# A minibinder against a DUF5050 protein

A methionine begins the target's chain and leads into a strand, on a surface of strands and short loops. The target is a DUF5050 domain-containing protein from Brevibacillus porteri, and the binder is a 65-residue miniprotein with a helix and three strands.

Target sequence: MFYTNKSGQLYKMKRNGTQKKVVSKDKELTLIGLSDDFIYYTKWVNDKGVVDVYKIGLKDGKTALVKKGLPPAENPIIVAGKHLYYISEIKDAHTVGRMNMTDGKTTPLYPLGSISSQAINIGGDFIFFYDYQASDRDKKELFKVKMGENKVEKVTPKAK

Starting binder: SEIMEAVDEVLEELAEEFPLDELNSVLVTVVDRKGNRWALVLVPFVDEDGVERTRLRVHDLERLN

A model of the two together, with the target as the first chain:
Amino acid sequence: MFYTNKSGQLYKMKRNGTQKKVVSKDKELTLIGLSDDFIYYTKWVNDKGVVDVYKIGLKDGKTALVKKGLPPAENPIIVAGKHLYYISEIKDAHTVGRMNMTDGKTTPLYPLGSISSQAINIGGDFIFFYDYQASDRDKKELFKVKMGENKVEKVTPKAK
Amino acid sequence: SEIMEAVDEVLEELAEEFPLDELNSVLVTVVDRKGNRWALVLVPFVDEDGVERTRLRVHDLERLN
């Protein structure tokens, strides 16, 4: 079991609360996921108003940077297999993006039409997210993309 | 579902063993009745009304690896 305290310092312990150990004395950390023997977390970068994504090896305890400068909004950053999914800011626009963590390559998937703190969600083999139409804020559309693929599709509601 | 039952059991164990108000984020692995492994991640967020809340994410570790 891993946790961060109120200052954002990272600990591990057994689920019964015993054998508490410091994993990182760094501050402002938030756990986001686990994949391939790595724990992933964000660090708040106060002077820039962004978060950086790090990983720490479960076996060697070594820390590595994964991604810099993501918006810290309530939008989740998702670790899914060898991929990182996020919302980034590119030229005054928010974009749903993916990083292949094996080679560090990034792929923009969908430019969001409005400023919104959109949640990215995982469901089955898909990543889901909303987009609001700029011409009608009461209308939002749901989109999906299969993990590891680039084709973003609108989710059509089932027949009434 | 089977995973939601395992999630509820782990959340009750955590609430009994720890003062949850002292934790910011939590990551724990669980095994369901069929032996599937999952990662549970509790992440703090601030909702649209400015209220601090906790989001739960559940990942099937066998599917994503």

All structures and outcomes here are computed, and none has been checked by experiment. Each trial mutates the baseline, the best binder so far.

## The binder's helix and sheet

What does L14→V/L27→M, in the helix and first strand, do? Computed binding goes down. Both positions stay hydrophobic, but neither the start nor this variant docks reliably, so no contact explains the drop.

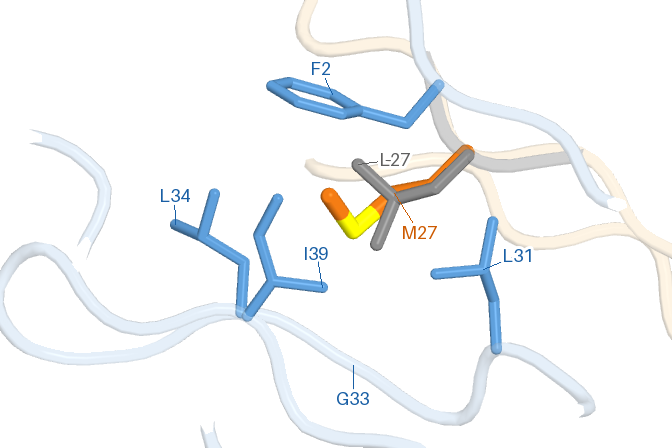
L27→M near target F2, L31 and I39, with the old side chain gray, the new one orange and target residues blue. Only one of the repeated predictions is pictured each time, with dashes for its possible hydrogen bonds; some don't hold up in repeat predictions, and the text doesn't count them.

How does L14→M/E22→Q/D47→V fare? It is predicted to weaken binding. A loop and the second strand each lose a negative charge, but the placement remains too uncertain to suggest a cause.

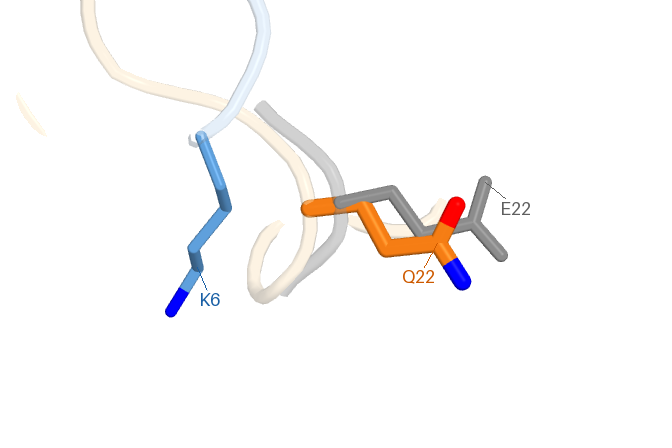
E22→Q near target K6.

What about V30→W/L64→S? Predicted affinity is essentially unchanged. With a large ring on the first strand and a small polar residue near the tail, the binder still finds no definite position.

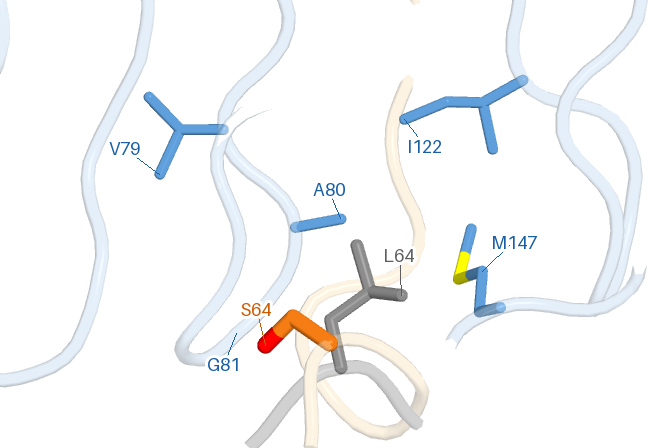
L64→S near target V79, A80, I122 and M147.

What comes of L14→Y/V43→I? Computed binding stays about level. Enlarging these helix and second-strand side chains leaves the docking unresolved.

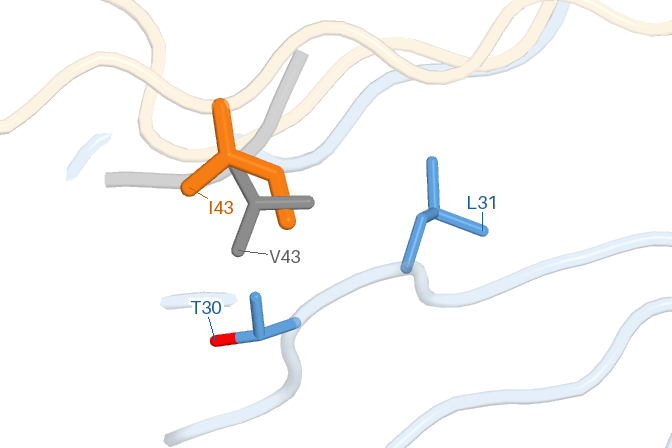
V43→I near target T30 and L31.

How does V10→Q/S25→Q compare? It is a poorer predicted binder. Glutamine brings a long polar side chain to both the helix and first strand, though there are no dependable contacts to interpret.

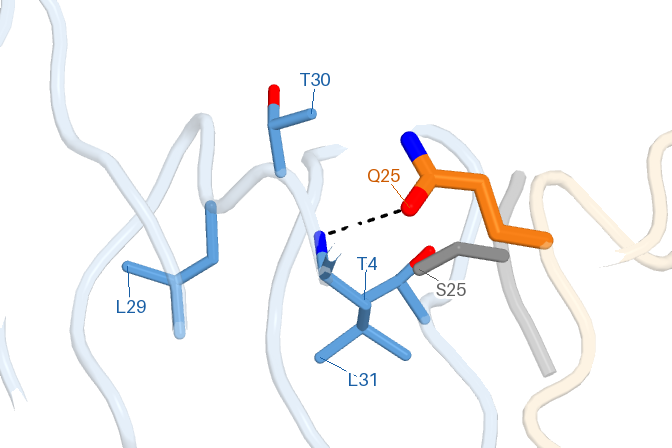
S25→Q near target T4, L29, T30 and L31.

And V26→A/L27→F, neighbors on the first strand? The pair is predicted to destabilize the complex. One side chain shrinks and the other grows, again without a settled pose, and the starting binder remains the baseline.

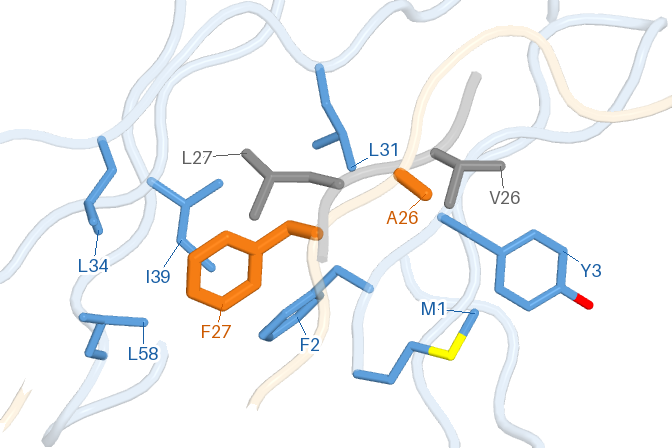
V26→A/L27→F near target F2, Y3, L31 and L34.

## The third strand, helix and loops

What happens with E17→Q/E62→I? Predicted affinity increases, and a defined pose appears. Q17 on the helix rests against target N16, while I62 on the third strand lies against target G33. Neutral side chains may be easier to bury here than glutamates, though either mutation could be responsible. Both enter the baseline.

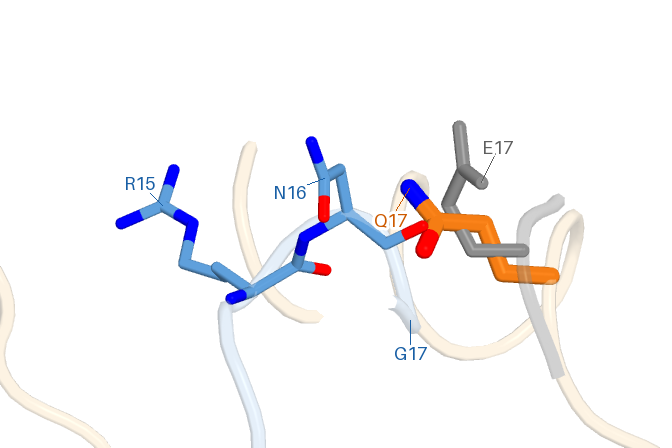
E17→Q near target R15, N16 and G17.

What does V51→E/H59→V/D60→I do? It is predicted to strengthen binding, and all three are kept. On the third strand, H59 had touched target I32 and hydrogen-bonded to the backbone of target I77, whereas V59 makes no lasting contact. Position 60 grazes hydrophobic target residues before and after, now I32 and I78, which plausibly suits isoleucine better than aspartate. Loop position 51 stays out of contact.

The fit also shifts elsewhere. Binder L27 settles against target L31 and I39, and binder E22 gains a backbone hydrogen bond with target K6. Binder S25, T29 and I62 lose contacts with target T30, R15 and G33, respectively.

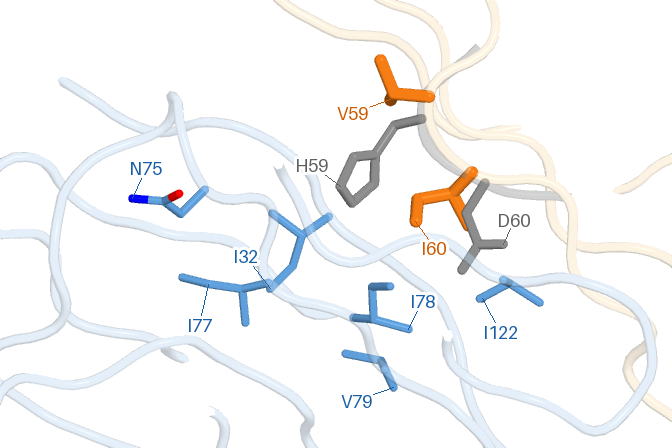
H59→V/D60→I near target I32, I77, I78 and I122.

How does D8→E/P19→D/R55→K turn out? Computed binding goes up, making this the baseline. These helix, loop and third-strand positions have no persistent target contact before or after, so the effect is probably indirect. Binder F18 now meets target Y3, while binder D21 loses a hydrogen bond to target K6 and binder S25 stops packing against target L31.

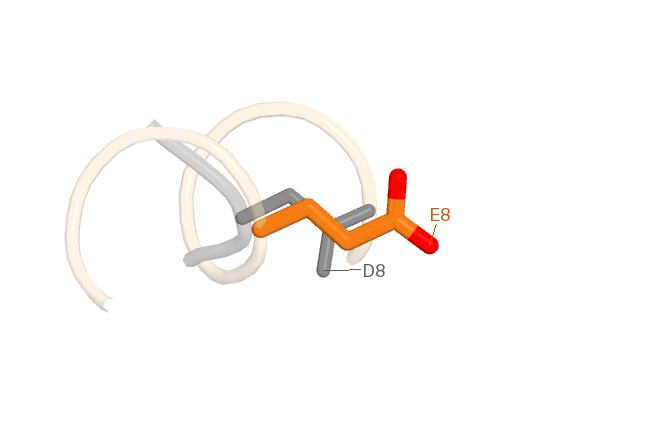
D8→E, with no target residue close enough to draw.

## The first strand and its neighbors

What follows from L14→P/F18→Y/N24→Q? Predicted affinity decreases sharply, and the pose becomes uncertain. L14 had covered target M1, and F18 had nestled among target M1, Y3 and M13. N24 had paired its backbone with target T4 and hydrogen-bonded to target T4, T30 and the L29 backbone. Proline could disrupt the helix, tyrosine adds a hydroxyl to a hydrophobic cluster, and glutamine may overreach those polar partners.

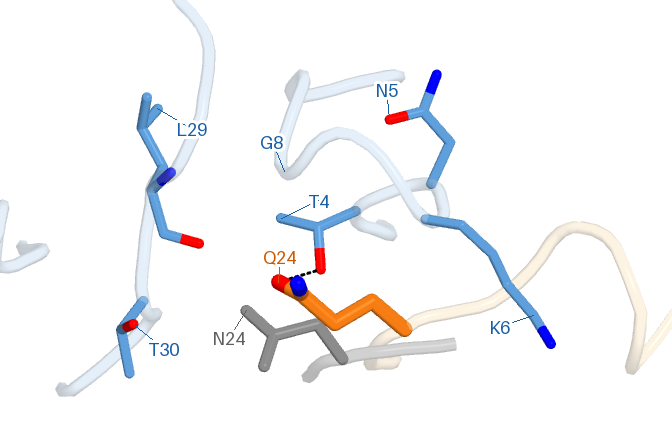
N24→Q near target T4, L29 and T30.

What about S25→L/L27→Y? This is a far poorer predicted binder, with no reliable docking. S25 had hydrogen-bonded to target T4 and the L31 backbone, and leucine has no hydroxyl to offer. L27 had paired its backbone with target F2 and packed among target L31, G33, L34 and I39, a space that may not accommodate a ring.

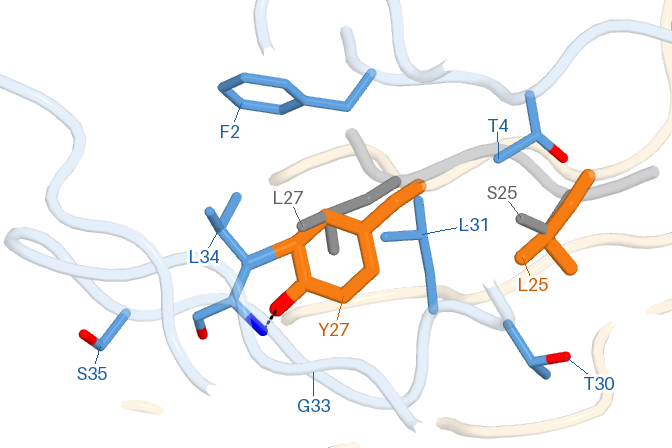
S25→L/L27→Y near target F2, T4, L31 and L34.

How does S25→T/V28→E fare? It is predicted to destabilize the complex greatly, and the defined pose is lost. Threonine keeps the hydroxyl, but its methyl may crowd the paired strands. V28 had lain against target M1 and R15; glutamate could in principle pair with the arginine, but would put a charge beside the methionine.

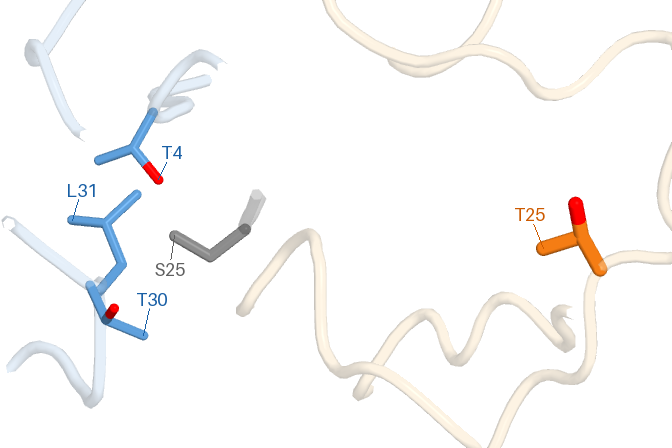
S25→T, laid onto the earlier design's pose, near target T4, T30 and L31.

And S25→T/L27→F? Computed binding falls steeply, again leaving no trustworthy placement. Both mutations preserve the side chain's character while adding bulk, which suggests a tight fit around target T4 and L31. Their separate costs are unknown.

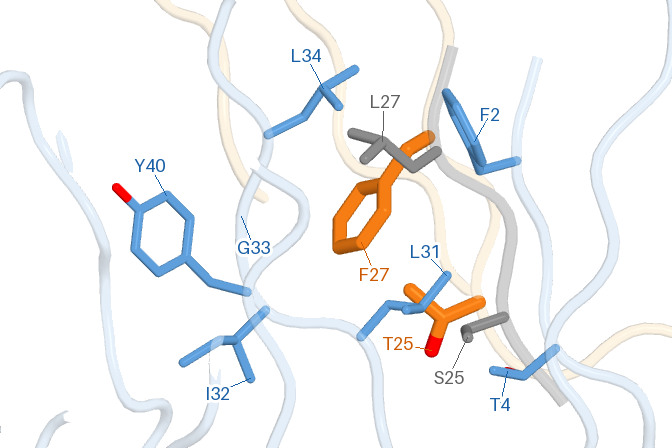
S25→T/L27→F near target F2, T4, L31 and L34.

What does L23→V/N24→L do? It is predicted to weaken binding severely, although the binder stays docked. V23 touches target Y3, as leucine did. L24 keeps the backbone pairing with target T4 and packs against target T4, N5, K6 and E28, but loses asparagine's side-chain hydrogen bonds, a likely cost in such polar surroundings. Binder D21, V26 and L27 gain contacts, while binder I62 leaves target A80.

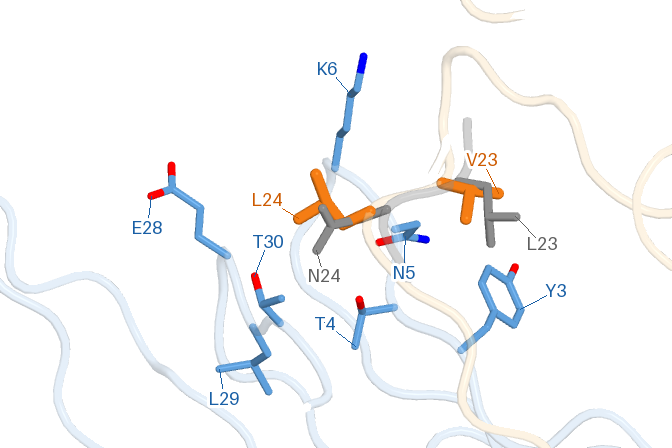
L23→V/N24→L near target Y3, T4, K6 and T30.

How does Q17→W/S25→Y/L27→Y compare? Predicted affinity decreases by a wide margin, and no clear pose survives. Q17 had hydrogen-bonded to the backbone of target R15 and G17, which tryptophan is unlikely to reproduce. The tyrosines probably overfill the space that S25 and L27 occupied beside target L31.

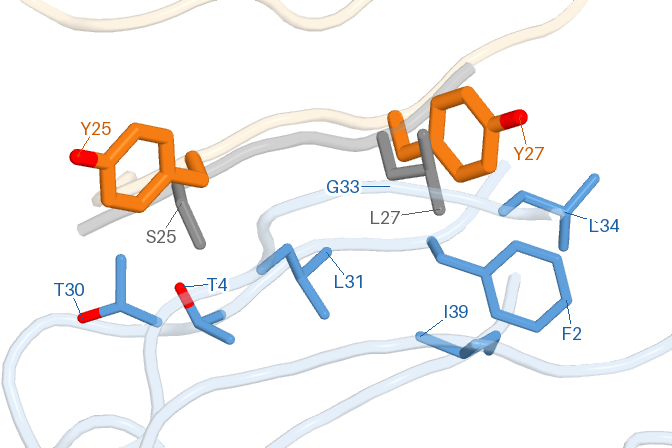
S25→Y/L27→Y near target F2, T4, L31 and I39.

## Around the paired strands

What comes of L14→I/V43→R? The pair is predicted to stabilize the complex and joins the baseline. I14 keeps leucine's contact with target M1. On the second strand, R43 reaches target T30, where valine made no lasting contact, and binder S25 packs against target L31 again. Arginine's length may help, but the two mutations are not tested separately.

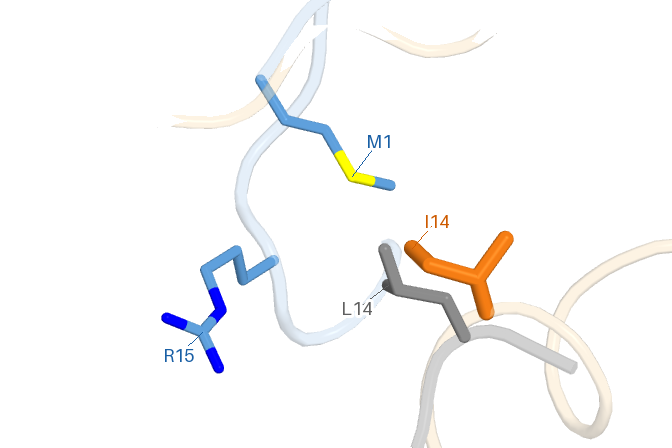
L14→I near target M1 and R15.

What happens with N24→Q/A39→K/I60→L? Computed binding drops heavily, and the docking becomes unreliable. A39 had only brushed target L34, and I60 target I32, P76 and I78. N24 had the more extensive contacts, so disturbing its hydrogen bonds is a plausible cause, though lysine's bulk and charge could contribute.

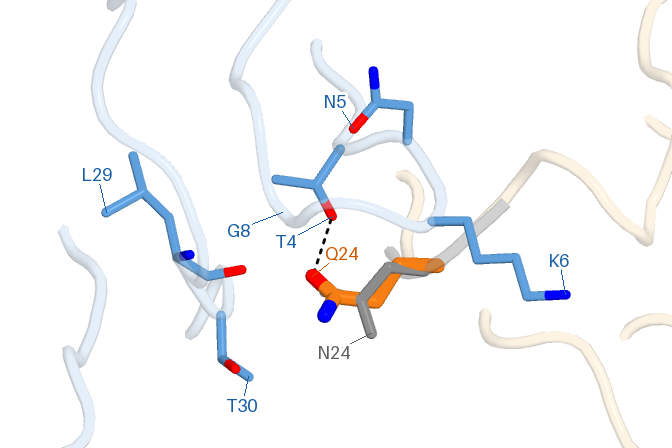
N24→Q near target T4, N5, L29 and T30.

How does Q17→M/A39→K/I60→R turn out? It is a much poorer predicted binder, despite new contacts. M17 trades glutamine's hydrogen bonds for packing against target M1, M13, N16 and G17. K39 presses on target L34, and R60 lies on target P76 and I78 while hydrogen-bonding to the backbone of target I120. Binder L27 and T29 gain contacts, but binder I62 and L64 leave target A80 and L34. The lost hydrogen bonds, or charges beside hydrophobic residues, may outweigh the gains.

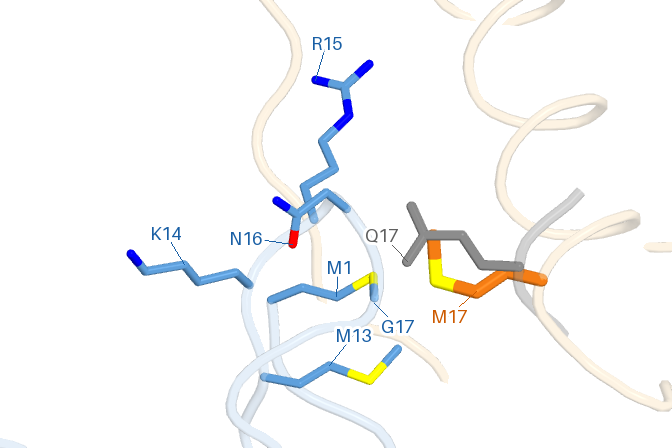
Q17→M near target M1, M13, R15, N16 and G17.

What about E13→S/E22→P/R63→I? It is predicted to destabilize the complex substantially. On the helix, E13 had formed a salt bridge with target R15, which serine scarcely reaches. P22 touches target K6 but loses the backbone hydrogen bond, as fits a residue with no amide hydrogen. Position 63 stays out of contact.

Elsewhere, binder Q17 gains packing but loses its bond to the target R15 backbone, binder T29 gains a bond to that arginine, and binder L23 and R43 leave target Y3 and T30. The lost polar links probably contribute to the decline.

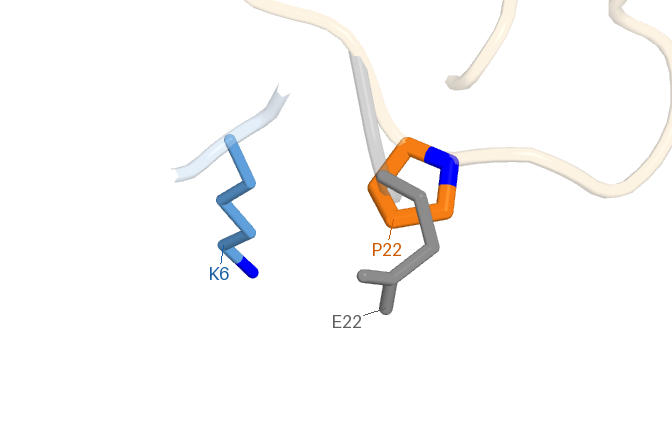
E22→P near target K6.

## What the target wants

The best design is the baseline reached with L14→I/V43→R. It is a far better predicted binder than the start and has a confidently modelled interface.

Final binder: SEIMEAVEEVLEEIAEQFDLDELNSVLVTVVDRKGNRWALVLRPFVDEDGEERTKLRVVILIRLN

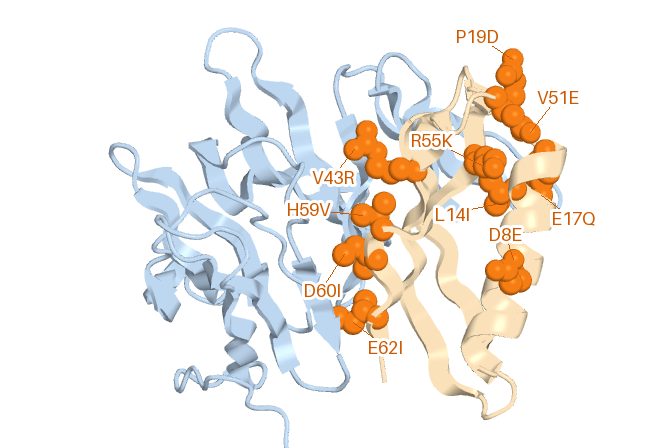
The whole final complex, with the target pale blue, the binder pale orange and side chains that differ from the start as orange spheres.

The predictions favor a binder that pairs backbone to backbone with the target's opening strand: binder E22 with target K6, N24 and S25 with target T4, and L27 with target F2. They favor asparagine at 24 and serine at 25 for short hydrogen bonds, and leucine at 27 for the hydrophobic patch of target L31, L34 and I39.

Around this core, hydrophobic binder residues I14, F18, L23 and V28 cover target M1, Y3 and M13, while binder V41, I62 and L64 meet target I32, A80, I122 and L34. Binder E13 supplies a negative charge for target R15, Q17 an amide for the nearby target backbone, and R43 the reach to touch target T30.

The predictions argue against replacing N24, adding bulk at 25 or 27, putting proline at 14 or 22, and placing charges at 28 or 39 beside hydrophobic target residues. Since every trial combines mutations, these single-position preferences remain inferences.